# An antibody Fv on the acidic face of a transposase

The surface covered by this antibody consists of two helical stretches and their connecting loop, where acidic side chains surround exposed hydrophobic ones. It belongs to a transposase from Chloroflexota, possibly a single domain of that protein. All structures and binding effects described here come from computation, not measurement.

Target: MQTVADYWVEQGIEQGIEQGIEQGIEQGIAQGLQETVLDILSVRFDDVPLEIEEAVVAVDDVDRLRYLRRQAVLAVELDEFASLLMKE

Starting Fv: VH: EVQLVESGGGVVQPGGSLRLSCVASGFTFSNYSMNWVRQAPGKGLEWVAFVKYNIGIQYYAESVRGRFTISRDDSKNTVFLQMDSLRPEDTAIYYCAKDSRPPGVVRFYNFFDHWGQGTLVTVSS VL: QSALTQPASVSGSPGQSITISCTGTSSFDIDRRGVSWYRQHPGEAPKAIIFDTNKRPSGISNRFSGSKFGNTASLTISGLQAEDEADYYCAAPVSRHTALFGGGTKVTVL

Here is the predicted structure of the unmutated complex.
């Protein structure tokens, strides 16, 4: 019998396999960066609105996420971060 | 096999305190967030508290905010619920529940994939 | 008080199908939220039966299925059996860290 956690690990691996090893590594890095950005915001600003969470999770570009990770640390207020998040 | 074993329940007077423990086994505890969920006699389920894996941030239901403190000790595979200023309406079975999401999964759902058998807290004069 | 409304009770005869609804409000719309379902037999802990709206954990019978249409999620139990008599709760995330449970539905097998 498989757990829900086993299911999620299998899905991450399958996405990587389906899209090739190189794309799988990039997706894994992007997912980790998305969580890191959201965690920094949660520690600094407590409640993160759903709209901001959805917008962060919608970013799949690793370089963009590295930029946002830095801005999550540096922004004075959540609104400042949200403005940067919405830029191209 | 995932197992969650709660302890620390008992009978206490209003205004008193109790500390619940939940010992986990069968998974990498430090990779998963943990919850407390309670059920008053004859009533439904109420989510109570959450502690995030790794960074350890905590969230609480409004009904317990300021009175309850969730914490975790990854070296002992244990999550705790410190309950202070207890009220009769806190009388319930308290369940420890595991978050299903492994590291990196930020999908917008919460799923309590494993539950303990619960520990009874009774707050009465 | 829950922002997720479930009927208080649902009944059916053995072999029939029943459906339990779970409806959000205008301020707590579940269209974009992954709904989960839990079964609780009397005196026992809840057991997870559906996650992310329509997915079954390993070991859960395919007689249980989940769906969602608009602001209403549904749990369907086909081939109703005596052991399906229990309380059923839906849940949905408020945030990625916090959740709400529905008020619960008692299923009676006639």
């Amino acid at each position: 019998m498989q757990t829900v956690a086993d299911y999620w690990v299998e899905q991450g691996i399958e996405q990587g396999i389906e899209q090739g090893i190189e794309q799988g590594i990039e997706q894994g890095i992007a997912q980790g960066l998305q969580e890191t950005v959201l965690d920094i915001l949660s520690v600094r600003f407590d409640d993160v609105p759903l709209e901001i969470e959805e917008a962060v999770v919608a970013v799949d570009d690793v370089d963009r996420l590295r930029y946002l990770r830095r801005q999550a640390v540096l922004a004075v207020e959540l609104d400042e971060f949200a403005s940067l998040l919405m830029k191209e | 096999e995932v197992q969650l074993v709660e302890s620390g329940g008992g009978v206490v007077q209003p205004g008193g305190s109790l500390r619940l423990s939940c010992v986990a086994s069968g998974f990498t505890f430090s990779n998963y967030s943990m919850n407390w969920v309670r059920q008053a006699p004859g009533k439904g389920l109420e989510w109570v508290a959450f502690v995030k894996y790794n960074i350890g941030i905590q969230y609480y239901a409004e009904s317990v905010r300021g009175r309850f403190t969730i914490s975790r000790d990854d070296s002992k595979n244990t999550v705790f619920l410190q309950m202070d200023s207890l009220r009769p309406e806190d009388t319930a079975i308290y369940y420890c529940a595991k978050d299903s999401r492994p590291p990196g999964v930020v999908r917008f759902y919460n799923f309590f994939d494993h539950w303990g058998q619960g520990t009874l807290v009774t707050v009465s004069s | 008080q829950s922002a997720l409304t479930q009927p208080a009770s649902v009944s059916g005869s053995p072999g029939q199908s029943i459906t339990i609804s779970c409806t959000g409000t205008s301020s707590f719309d579940i269209d974009r939220r992954g709904v989960s379902w839990y079964r609780q037999h009397p005196g026992e802990a809840p057991k997870a039966i559906i996650f992310d709206t329509n997915k079954r954990p390993s070991g859960i019978s395919n007689r249980f299925s989940g769906s969602k249409f608009g602001n209403t999620a549904s749990l369907t139990i086909s081939g109703l059996q005596a052991e399906d008599e229990a309380d059923y709760y839906c849940a949905a995330p408020v945030s990625r860290h916090t959740a709400l449970f529905g008020g619960g539905t008692k299923v009676t097998v006639l």

Numbering is sequential along each chain and follows no antibody scheme. Each variant is built on, and compared with, the template, meaning the best design so far.

Initially, heavy-chain Lys52 forms salt bridges with target Glu35 and Asp39, and the heavy-chain Gly104 backbone hydrogen-bonds to that same glutamate. Light-chain Arg32 pairs with target Glu54, and light-chain Arg96 with target Asp39 and Glu53.

## The heavy-chain loops and the acidic helices

The first variant is heavy-chain Y53K+R107E+D113W. Of the original residues, only Tyr53 has a steady contact, packing against and hydrogen-bonding to target Glu35. One would expect this variant to bind far more weakly than the template. No reliable pose emerges. Losing the tyrosine and bringing a carboxylate toward an acidic surface are both plausible causes.

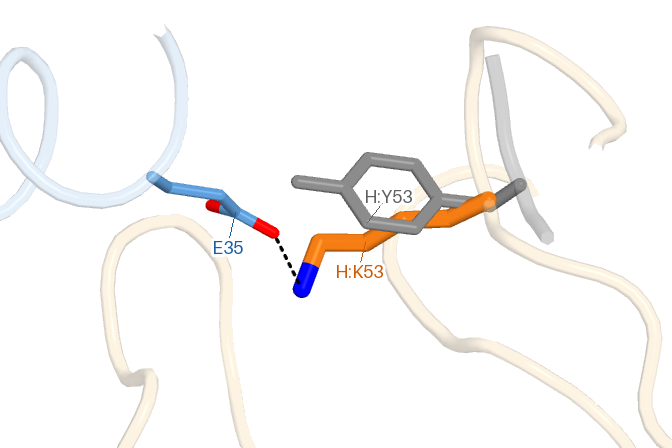
Heavy-chain Y53K beside target Glu35, with the old side chain gray, the new one orange and target residues blue. Throughout, dashed lines are the polar contacts of just the one model drawn; some don't hold up in repeat predictions, and the text doesn't count them.

Heavy-chain Y59D replaces a tyrosine that grazes target Ser42, Asp46 and Asp47, while the accompanying light-chain F51I alters a framework residue with no steady contact. Predicted affinity falls sharply. The complex cannot be modelled confidently; the aspartate may be repelled by the target's own, or the framework change may unsettle the loops.

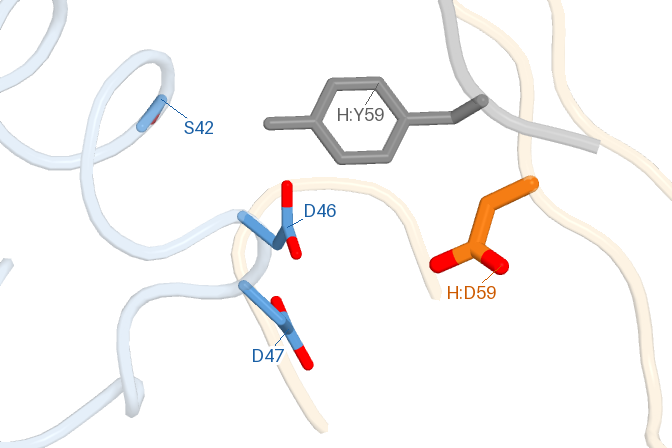
Heavy-chain Y59D with target Ser42, Asp46 and Asp47.

Heavy-chain Y59S+F108Y+F111S changes the same tyrosine, along with Phe108, which rests on target Leu50, and the noncontacting Phe111. The prediction classes this variant as affinity-neutral, and the template stays. Ser59 makes no lasting contact, while Tyr108 keeps target Leu50 and adds Glu53. The ring at heavy-chain 59 appears dispensable in this pose.

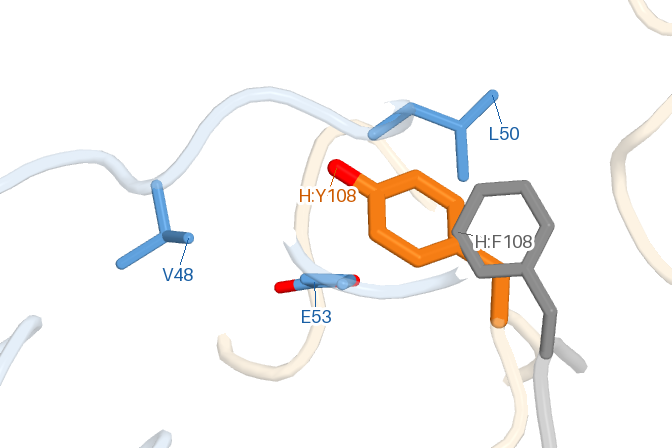
Heavy-chain F108Y with target Val48, Leu50 and Glu53.

Heavy-chain Y59T+R107H again removes the lightly touching tyrosine, together with an arginine that has no steady partner. Bearing these mutations, the binder is predicted to hold the target about as strongly as before, so neither is kept. Neither new residue engages the target, and heavy-chain Ile57 takes over from Ile55 in packing on target Asp39.

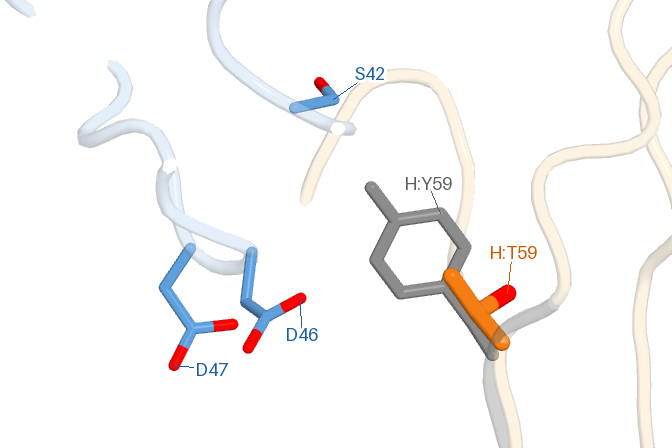
Heavy-chain Y59T near target Ser42, Asp46 and Asp47.

Heavy-chain Y59T is next paired with light-chain S58A, at a CDR-L2 position without target contact. One would expect about the same affinity as the template, which is retained. The pose shifts, but both new residues stay clear of the target. Small neutral residues thus seem tolerated at heavy-chain 59.

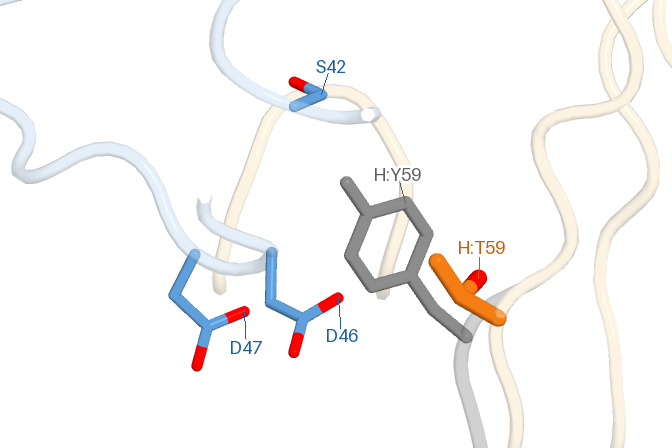
Heavy-chain Y59T in this variant, with target Ser42, Asp46 and Asp47.

Heavy-chain I55D+F108I replaces residues that pack on target Asp39 and Leu50, respectively. Predicted affinity goes down. In a shifted pose, the new Asp55 lies close to target Asp39, and Ile108 only skims target Leu50 and Glu53. Charge repulsion and poorer hydrophobic cover could each contribute.

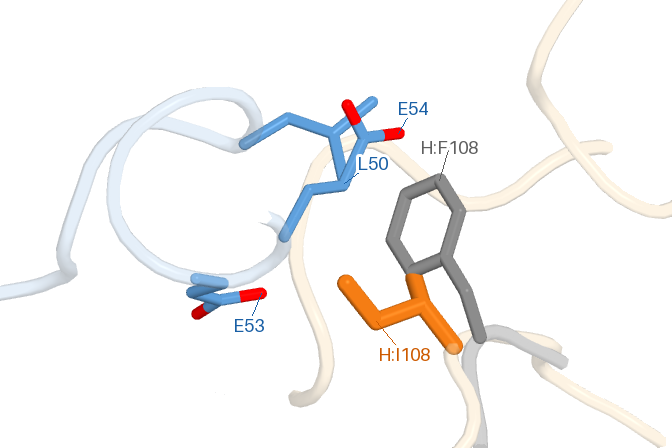
Heavy-chain F108I with target Leu50, Glu53 and Glu54.

Heavy-chain P103N+Y109M alters a proline that brushes target Glu35 and a tyrosine without steady contact. The computed classification is affinity-reducing. No dependable pose is found, and the original contacts explain little, though proline may help shape CDR-H3.

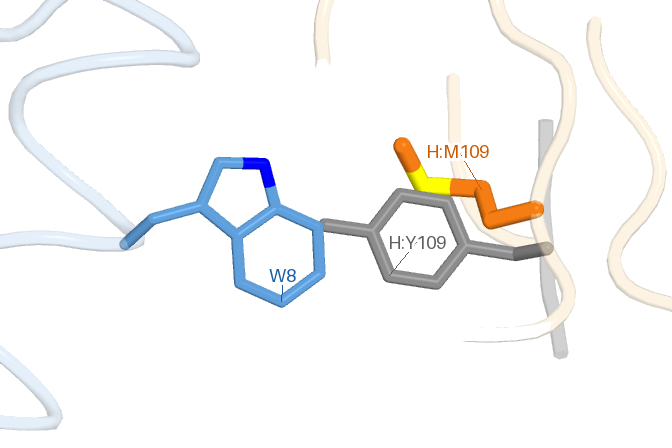
Heavy-chain Y109M with target Trp8.

Heavy-chain Y53G+V106W is combined with light-chain F51Y in the framework. Tyr53 holds target Glu35, and Val106 packs on target Glu35, Leu38 and Val57. Bearing these mutations, the binder is predicted to bind far less strongly. Its placement becomes uncertain. Glycine discards the tyrosine's interactions and tryptophan may crowd the helices, although both variants that change light-chain Phe51 also fare badly.

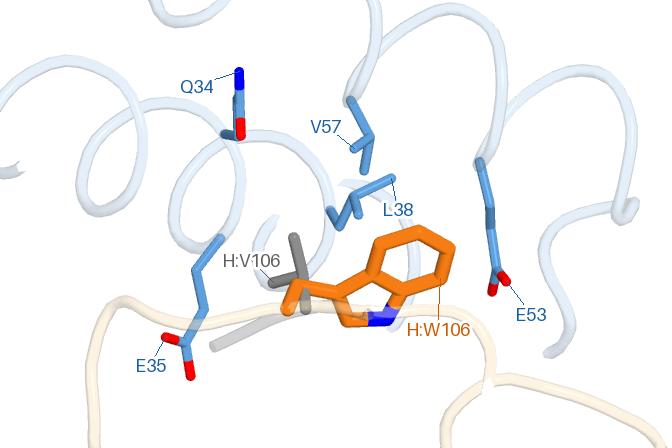
Heavy-chain V106W with target Gln34, Glu35, Leu38, Glu53 and Val57.

## The light chain and the connecting loop

Heavy-chain F111L and light-chain S95K replace two residues lacking steady target contacts. One would expect this variant to bind more tightly, and it becomes the template. Leu111 remains out of contact, but Lys95 lies along target Asp47, Val48 and Pro49. The pose shifts: light-chain Arg33 and Pro93 meet target Leu50, and heavy-chain Val105 reaches target Val57 as Val106 disengages. A long, positive side chain plausibly suits this acidic loop, though its effect is not isolated.

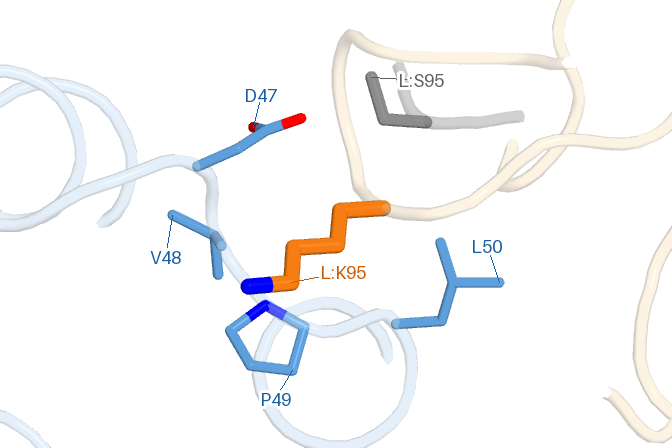
Light-chain S95K with target Asp47, Val48, Pro49 and Leu50.

Heavy-chain Y109R, at a noncontacting position, is tried with light-chain R33F, whose arginine now packs on target Leu50. Predicted affinity decreases. Arg109 gains a salt bridge to target Glu53 and Phe33 still covers Leu50, but light-chain Lys95 loses target Pro49. Removing the light-chain charge near the target's glutamates may outweigh the new bridge.

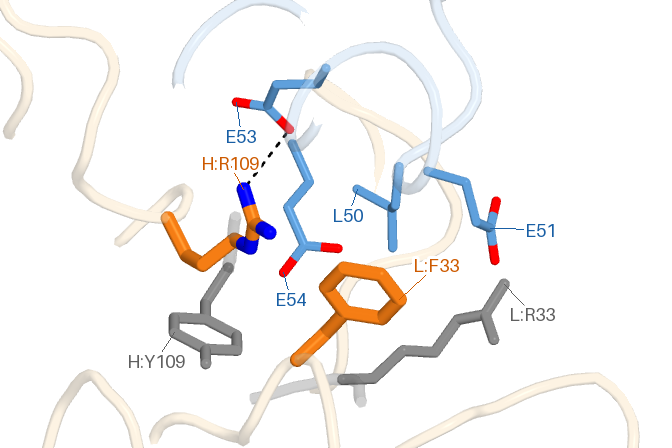
Light-chain R33F and heavy-chain Y109R with target Leu50, Glu51, Glu53 and Glu54.

The next variant joins heavy-chain V105I to light-chain R33F+R96M. Val105 touches target Gln31, Gln34 and Val57, and Arg33 touches Leu50. Arg96 packs on target Leu38, Val48 and Glu53, with a salt bridge to Glu53 and a backbone-to-backbone hydrogen bond to Val48. The modelled effect is affinity-reducing. As the pose moves, Met96 has only a backbone hydrogen bond to target Glu53, Ile105 just grazes Gln31, and Phe33 stays on Leu50. The looser hold on the target loop may be responsible.

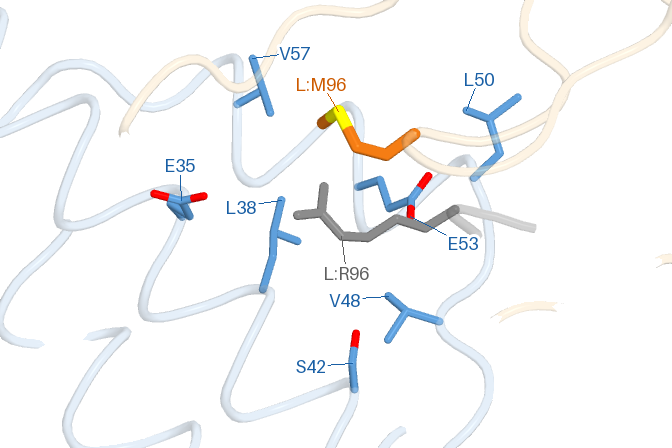
Light-chain R96M with target Glu35, Leu38, Ser42, Val48, Leu50, Glu53 and Val57.

Light-chain R33F+R96M recurs with heavy-chain V106L, whose valine has no steady contact in this template. With these mutations, the binder is predicted to bind less strongly. Leu106 reaches target Gln34, Glu35 and Val57, and Met96 touches Leu38, but the pose shifts and the Val48 backbone bond is again missing. R33F is common to three successive losses, which casts suspicion on it without isolating it.

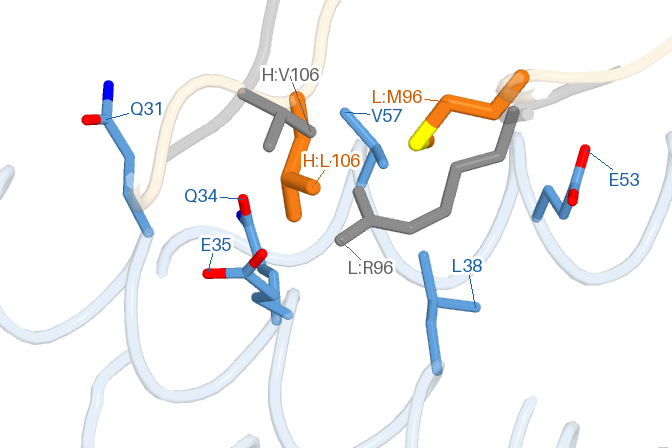
Light-chain R96M and heavy-chain V106L with target Gln31, Gln34, Glu35, Leu38, Glu53 and Val57, the old binder superimposed on the new pose.

Light-chain R96Y replaces the arginine spanning target Leu38, Val48 and Glu53, while heavy-chain R107V replaces one that barely reaches Glu53. One would expect much weaker binding than with the template. In the altered pose, Val107 has no partner and Tyr96 makes only a backbone hydrogen bond to target Glu53. A rigid ring may fit poorly here, and the variant also sheds two positive charges.

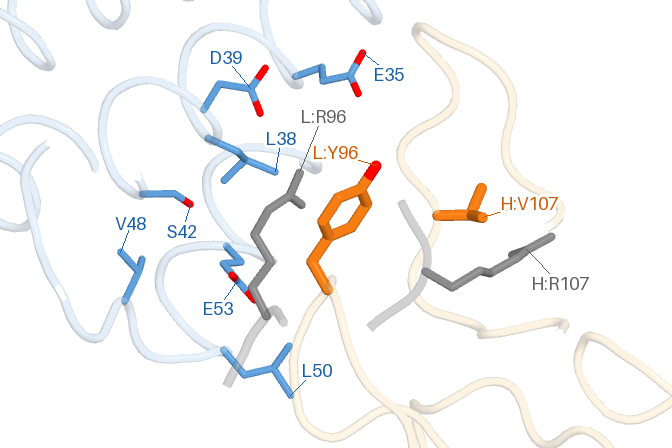
Light-chain R96Y and heavy-chain R107V with target Glu35, Leu38, Asp39, Ser42, Val48, Leu50 and Glu53.

## Packing along the helices

Heavy-chain I55V+I57T shortens the residues on target Asp39 and Ser42, while light-chain P93F enlarges one on target Leu50. Predicted affinity drops steeply. With no trustworthy pose, thinner CDR-H2 packing cannot be distinguished from a distorted CDR-L3 as the cause.

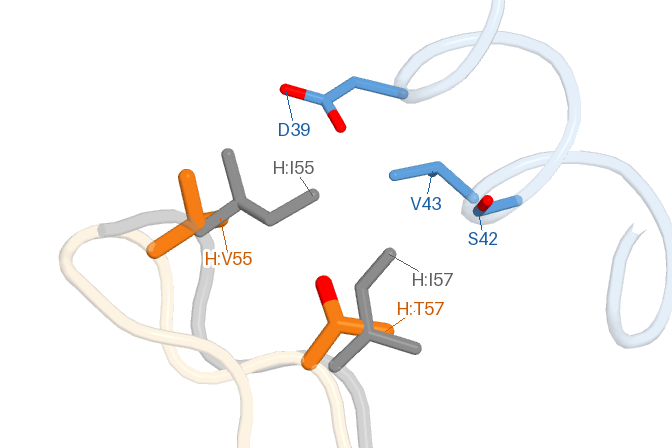
Heavy-chain I57T and I55V with target Asp39, Ser42 and Val43, the variant superimposed on the template's pose.

Heavy-chain V105I+Y109R is combined with light-chain R96M. In the template, Val105 meets target Gln31, Gln34 and Val57, Tyr109 has no steady partner, and Arg96 spans target Leu38, Val48 and Glu53. The prediction is affinity-enhancing, and this becomes the template. Met96 gives up the salt bridge but preserves the packing and the Val48 backbone bond. Ile105 disengages, Arg109 grazes target Glu54, and heavy-chain Val106 regains target Glu35 and Leu38. Each mutation previously lost alongside R33F, so methionine may fit when nearby positive charge is maintained.

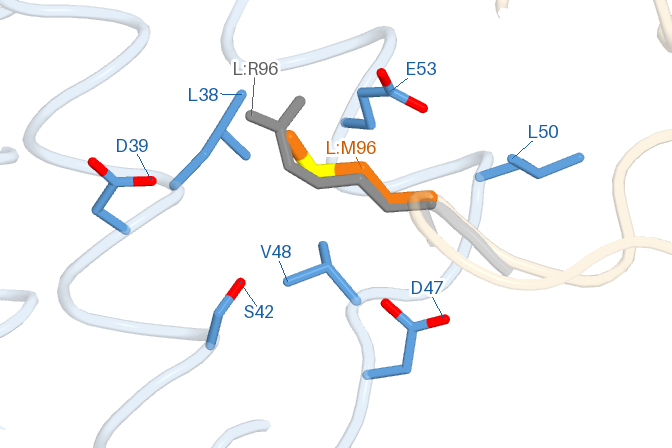
Light-chain R96M with target Leu38, Asp39, Ser42, Asp47, Val48, Leu50 and Glu53.

Heavy-chain V106L+L111Y changes the valine now packing on target Glu35, Leu38 and Val57, plus a noncontacting leucine. Bearing these mutations, the binder is predicted to bind more strongly, and both are kept. Leu106 retains target Glu35 and Val57, while Tyr111 touches no target residue steadily. Heavy-chain Lys52 and Tyr53 renew their contacts with target Glu35, and heavy-chain Arg101 forms a salt bridge with target Glu53. The benefit may therefore be indirect, through better seating of the loops.

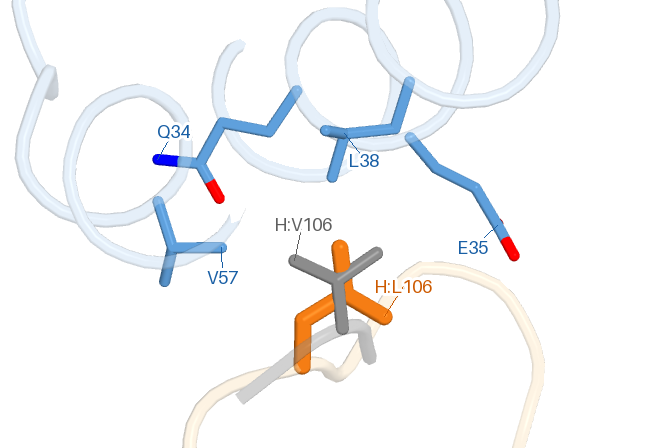
Heavy-chain V106L with target Gln34, Glu35, Leu38 and Val57.

## The assembled interface

This last variant is the best overall, with a confidently modelled interface and far stronger predicted binding than the starting Fv. Relative to the start, it carries heavy-chain V105I+V106L+Y109R+F111Y and light-chain S95K+R96M.

Final Fv: VH: EVQLVESGGGVVQPGGSLRLSCVASGFTFSNYSMNWVRQAPGKGLEWVAFVKYNIGIQYYAESVRGRFTISRDDSKNTVFLQMDSLRPEDTAIYYCAKDSRPPGILRFRNYFDHWGQGTLVTVSS VL: QSALTQPASVSGSPGQSITISCTGTSSFDIDRRGVSWYRQHPGEAPKAIIFDTNKRPSGISNRFSGSKFGNTASLTISGLQAEDEADYYCAAPVKMHTALFGGGTKVTVL

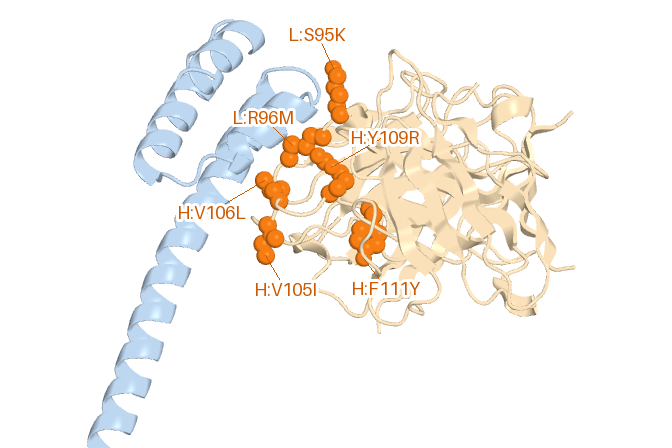
The final complex, with the target pale blue, the binder pale orange and side chains that differ from the start as orange spheres.

The predictions favor positive and hydrogen-bonding partners for the target's acidic helices. Heavy-chain Lys52 pairs with target Glu35 and Asp39, heavy-chain Tyr53 and the Gly104 backbone also hold Glu35, and heavy-chain Arg101 and Arg109 pair with target Glu53. Medium aliphatic side chains supply the packing: heavy-chain Ile55, Ile57 and Leu106 on target Asp39, Ser42 and Val57, respectively.

At the connecting loop, they favor long, flexible side chains at light-chain 95 and 96, with the backbone bond to target Val48 intact. Light-chain His97 and Thr98 hydrogen-bond to target Asp47, while light-chain Arg33 and Pro93 cover target Leu50.

Although no mutation is tested alone, the predictions argue against new carboxylates at heavy-chain 55, 59 or 107, against bulky rings at heavy-chain 106 or light-chain 33, 93 and 96, and against replacing heavy-chain Tyr53 or light-chain Phe51.